# Fitting a nanobody to a cupin domain

How does a binder cover a surface where greasy side chains sit among acidic ones? Burying nonpolar atoms is favorable, but polar groups stripped of water need new partners. The target here is a ChrR-like cupin domain-containing protein from Alphaproteobacteria, and the binder is a nanobody. All structures and binding outcomes below come from computation, and none has been measured.

Target sequence: MKTYPFDDRAIAWRTIDGFDHASYAILSVDEHARIVDLLLKFAANERVALHRHGADYRTLVLQGELRIYRPDGTLKEVRPVGSYVAGRAGGEPHTEGGGDQDAIVYFTNRNIDGPIYEILDEDHTVVATFGLPEFQALYNAQAEAVA

Starting nanobody: QVQLVESGGGLVQAGGSLRLSCAASGRFLRFMALGWFRQAPGKEREIVGAISPFTDTTYYADSVRGRVTISRDYAQNTVYLQMNSLKPEDTAVYYCAAMPSFSDDEEELEKKVVYWGQGTQVTVSS

Numbering runs sequentially along each chain, without an antibody scheme. Each round mutates the template, meaning the best design so far.

## 1. Phe28Ile

Note on Phe28Ile: predicted binding goes down. In the template, this CDR1 ring rests on target Ala49, Ile119 and Val127. With isoleucine, no reliable pose emerges. The shorter, branched side chain may be unable to span those residues. The template stays.

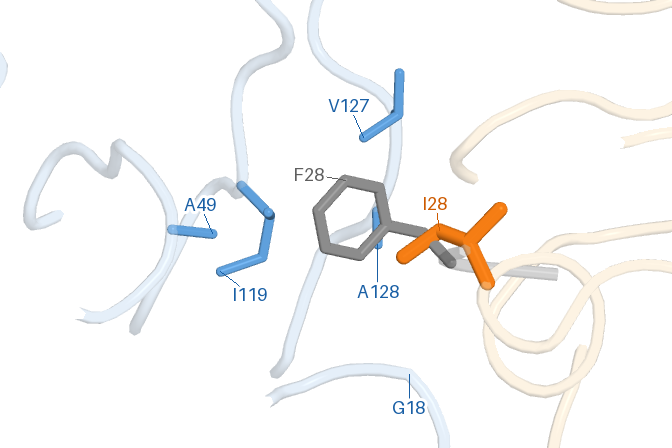
Phe28Ile near target Ala49, Ile119 and Val127, with the old side chain gray, the new one orange and target residues blue. These views use one predicted model apiece and draw its polar contacts as dashes; the text counts only contacts that most of the models share.

## 2. Phe31Lys

If the binder undergoes Phe31Lys, the complex is expected to form less readily. Phe31, also in CDR1, contacts target Ile16, Gly18, Phe19, Ala128 and Phe130. The lysine variant cannot be placed confidently, plausibly because this nonpolar patch accommodates a charge poorly. The mutation is dropped.

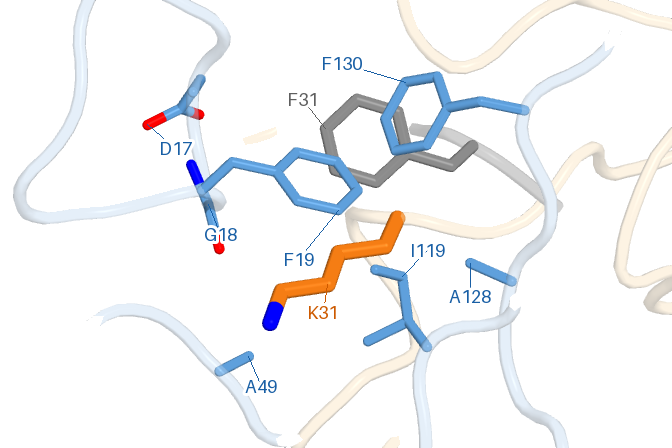
Phe31Lys near target Gly18, Phe19, Ala128 and Phe130.

## 3. Tyr115Asn

If Tyr115Asn is introduced, modelled binding weakens. Tyr115 in CDR3 leans on target Val127, while the asparagine variant has an uncertain pose. A small amide is probably a poor cover for valine's methyl groups. Tyrosine stays.

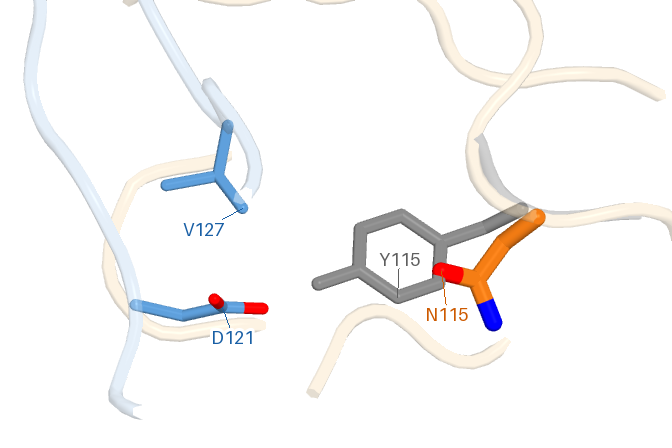
Tyr115Asn beside target Asp121 and Val127.

## 4. Phe28Leu

The Phe28Leu variant binds worse, by prediction. Leucine branches farther from the backbone than isoleucine, yet it also gives no dependable replacement for the ring's contacts with target Ala49, Ile119 and Val127. Hydrophobicity alone seems insufficient, and Phe28 remains.

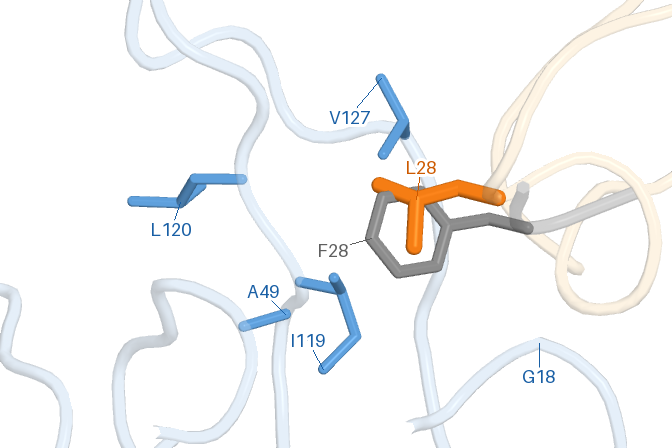
Phe28Leu near target Ala49, Ile119 and Val127.

## 5. Phe54Asn

So, Phe54Asn versus the template: the variant is computed to bind more weakly. Phe54 in CDR2 lies against target Phe130 and the helix residues Glu134 and Leu138. Asparagine leaves the docking unresolved, likely because it offers much less nonpolar surface. It is discarded.

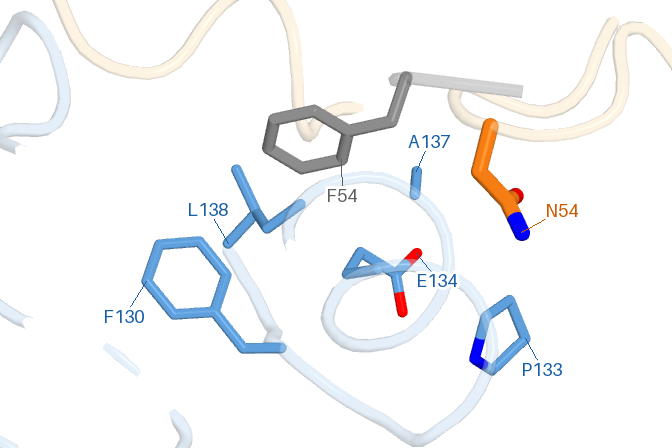
Phe54Asn near target Phe130, Glu134 and Leu138.

## 6. Pro53Phe

Note on Pro53Phe: predicted binding stays put. This CDR2 proline only grazes target Glu134, and phenylalanine finds no lasting partner. Elsewhere, binder Thr55 meets target Pro133 and binder Ser101 hydrogen-bonds to Glu134, while binder Pro100 loses its backbone hydrogen bonds to Thr129. These shifts may cancel. The template is unchanged.

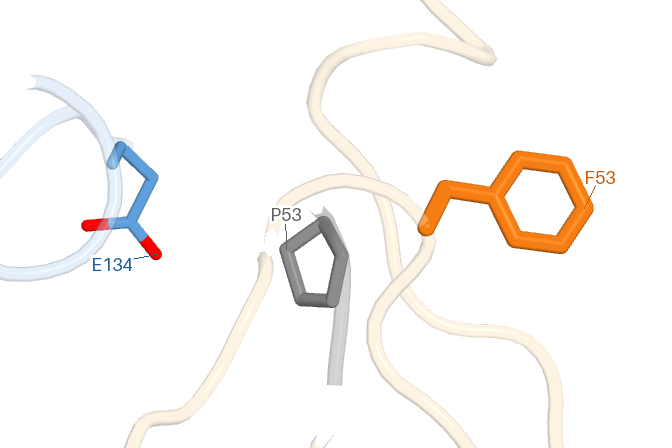
Pro53Phe beside target Glu134.

## 7. Arg27Ile

If the binder undergoes Arg27Ile, the complex is predicted to form less readily. Arg27 in CDR1 merely brushes target Gly18, Asp20 and Ala49, yet the isoleucine variant has no trustworthy pose. Such light contacts explain little, though lost attraction to Asp20 could contribute. Arginine stays.

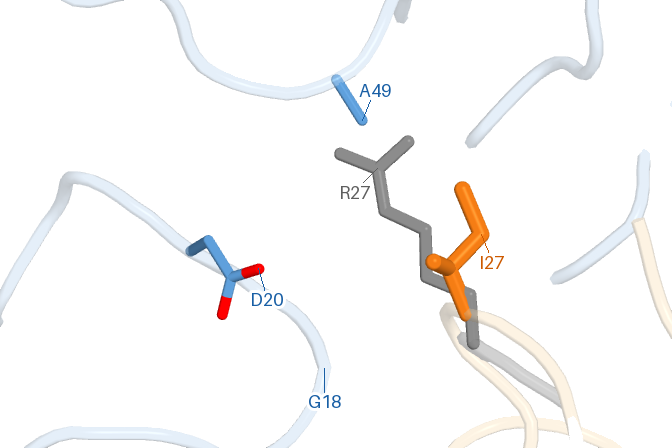
Arg27Ile near target Gly18, Asp20 and Ala49.

## 8. Val114Tyr

If Val114Tyr is introduced, binding is expected to weaken. Val114 in CDR3 sits against target Thr125. With tyrosine the placement becomes doubtful, perhaps because the large ring crowds a spot that fits valine. The mutation is set aside.

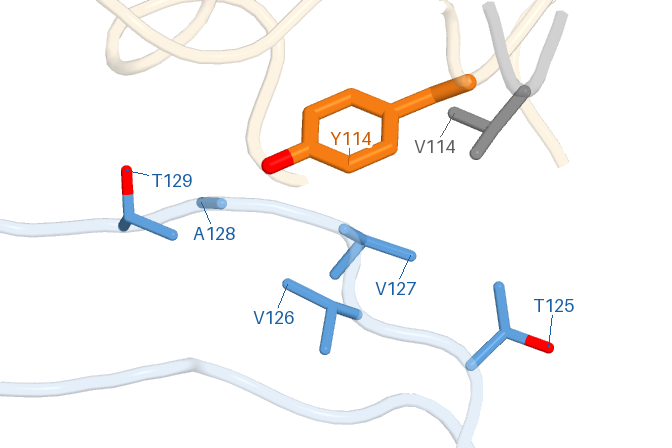
Val114Tyr near target Thr125, Val126 and Val127.

## 9. Tyr115His

The Tyr115His variant probably binds worse, according to the model. Histidine keeps a ring where tyrosine meets target Val127, but gives no convincing complex. Like asparagine, it is smaller and more polar, suggesting that tyrosine's reach and broad carbon face matter. Tyr115 remains.

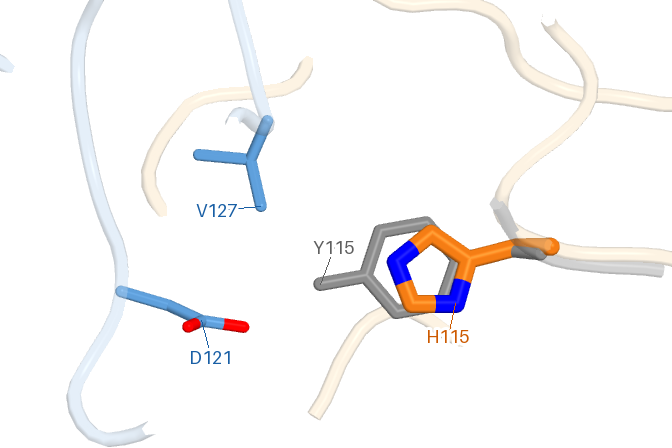
Tyr115His beside target Asp121 and Val127.

## 10. Phe28Met

So, Phe28Met versus the template: predicted binding is weaker. Methionine is long and flexible, but no clear pose shows it taking over the contacts with target Ala49, Ile119 and Val127. Together with isoleucine and leucine, this points to a preference for a flat, rigid ring. Phe28 is kept.

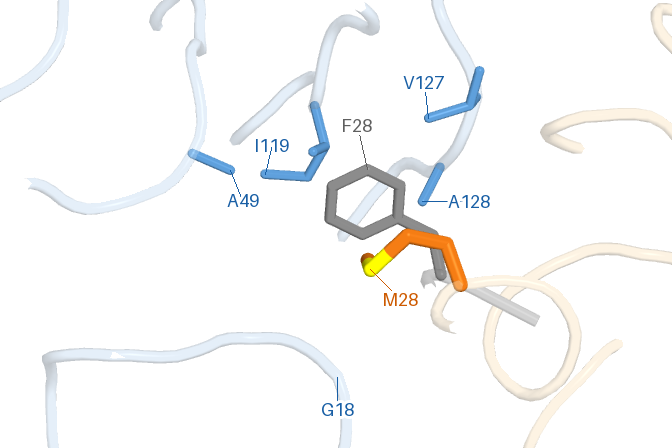
Phe28Met near target Ala49, Ile119 and Val127.

## 11. Ser101Thr

Note on Ser101Thr: computed binding holds about steady. At this CDR3 position, both residues just skim target Thr129, so the added methyl seems to have little to do. Binder Thr55 picks up target Pro133, while binder Tyr115 leaves Val127. Serine stays.

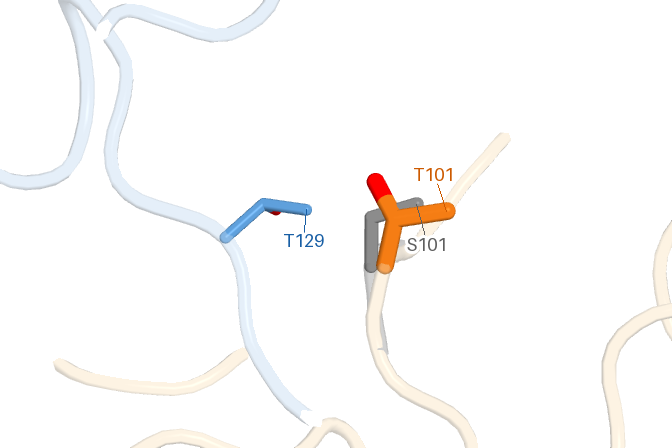
Ser101Thr beside target Thr129.

## 12. Ser103Ala

If the binder undergoes Ser103Ala, the complex is predicted to form more readily. Neither residue at this CDR3 position keeps contact with the target. Binder Thr55 gains target Pro133, and binder Pro100 loses its backbone hydrogen bonds to Thr129. Pro53Phe shows these same shifts without benefit, so the contacts do not explain the gain; altered loop shape is one possibility. This variant becomes the template.

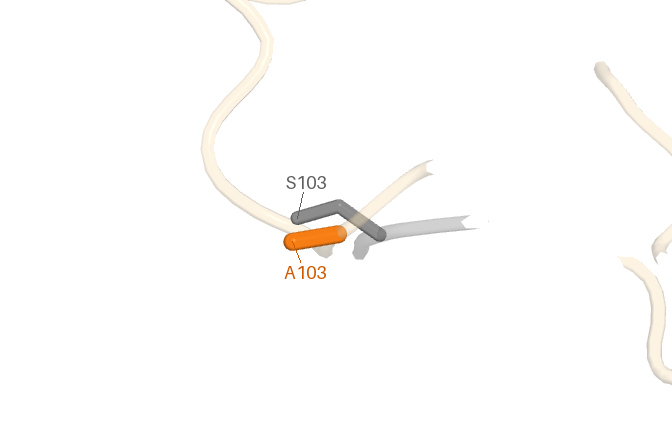
Ser103Ala, with no target residue close enough to be drawn.

## 13. Pro100Thr

If Pro100Thr is introduced, modelled binding improves greatly. Threonine retains this CDR3 proline's packing on target Val126, Val127 and Ala128, and restores a backbone-to-backbone hydrogen bond with Thr129. Binder Val114 also reaches target Val127, while binder Thr55 lets go of Pro133.

Proline has a constrained backbone and no amide hydrogen, whereas threonine favors extended conformations. It may therefore lie more comfortably along the target strand. The starting proline also bonds to Thr129, so that bond is unlikely to be the whole explanation. Thr100 joins Ala103 in the template.

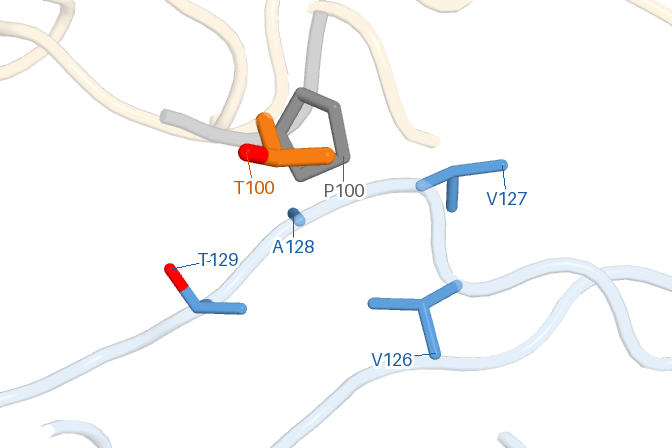
Pro100Thr along target Val126, Val127, Ala128 and Thr129.

## 14. Thr55Asp

The Thr55Asp variant is expected to bind better. Both residues at this CDR2 position touch Ala137 on the target helix, and binder Phe31 now regains contact with target Ala128. No salt bridge appears, so any benefit may come indirectly through loop positioning. Asp55 is carried forward.

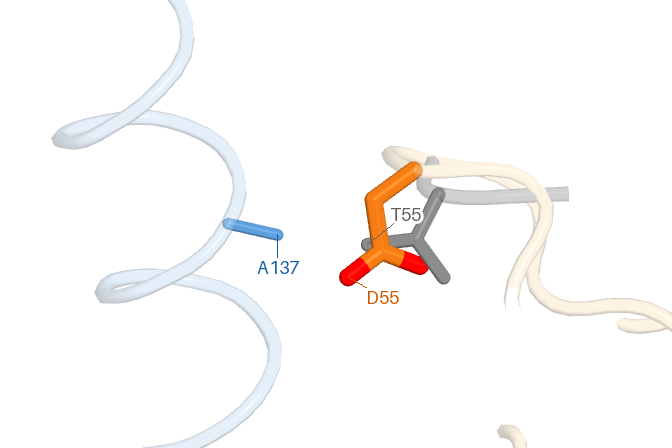
Thr55Asp beside target Ala137.

## 15. Phe31Met

So, Phe31Met versus the template: the variant is predicted to bind tighter. Methionine keeps target Ile16, Phe19 and Phe130 but gives up Gly18 and Ala128. A hydrogen bond that the template makes between binder Tyr115 and target Asp121 also disappears.

The contact losses do not account for the gain, but a flexible thioether may settle against the two target rings with less strain. Given the lysine result, this position seems to need nonpolar character without requiring a ring. Met31 is kept.

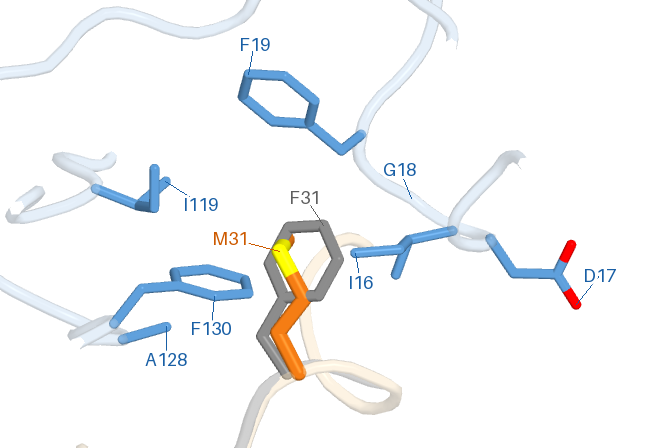
Phe31Met among target Ile16, Phe19, Ala128 and Phe130.

## The resulting design

The best design combines Phe31Met, Thr55Asp, Pro100Thr and Ser103Ala. Its predicted binding is far better than the starting nanobody's, and its interface is modelled with confidence.

Final nanobody: QVQLVESGGGLVQAGGSLRLSCAASGRFLRMMALGWFRQAPGKEREIVGAISPFDDTTYYADSVRGRVTISRDYAQNTVYLQMNSLKPEDTAVYYCAAMTSFADDEEELEKKVVYWGQGTQVTVSS

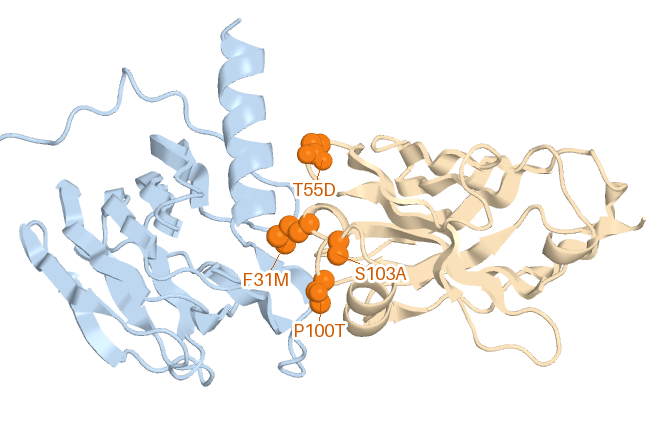
The whole final complex, with the target pale blue, the binder pale orange and side chains that differ from the start as orange spheres.

## What this target wants

The predictions favor nonpolar packing around a backbone pairing. In CDR1, they favor phenylalanine at binder position 28, over target Ala49, Ile119 and Val127, and flexible methionine at 31, against Ile16, Phe19 and Phe130. In CDR2, they favor Phe54 against target Phe130 and the helix, with Asp55 beside Ala137.

In CDR3, they favor Thr100, paired with the backbone of target Thr129, along with compact Val114 and the broad ring of Tyr115 on target Val127. Ala103 and Arg27 are also preferred despite little or no direct contact.

They disfavor aliphatic replacements at binder position 28, lysine at 31, small polar residues at 54 or 115, isoleucine at 27 and a bulky ring at 114. Added bulk at 53 or 101 brings no predicted benefit.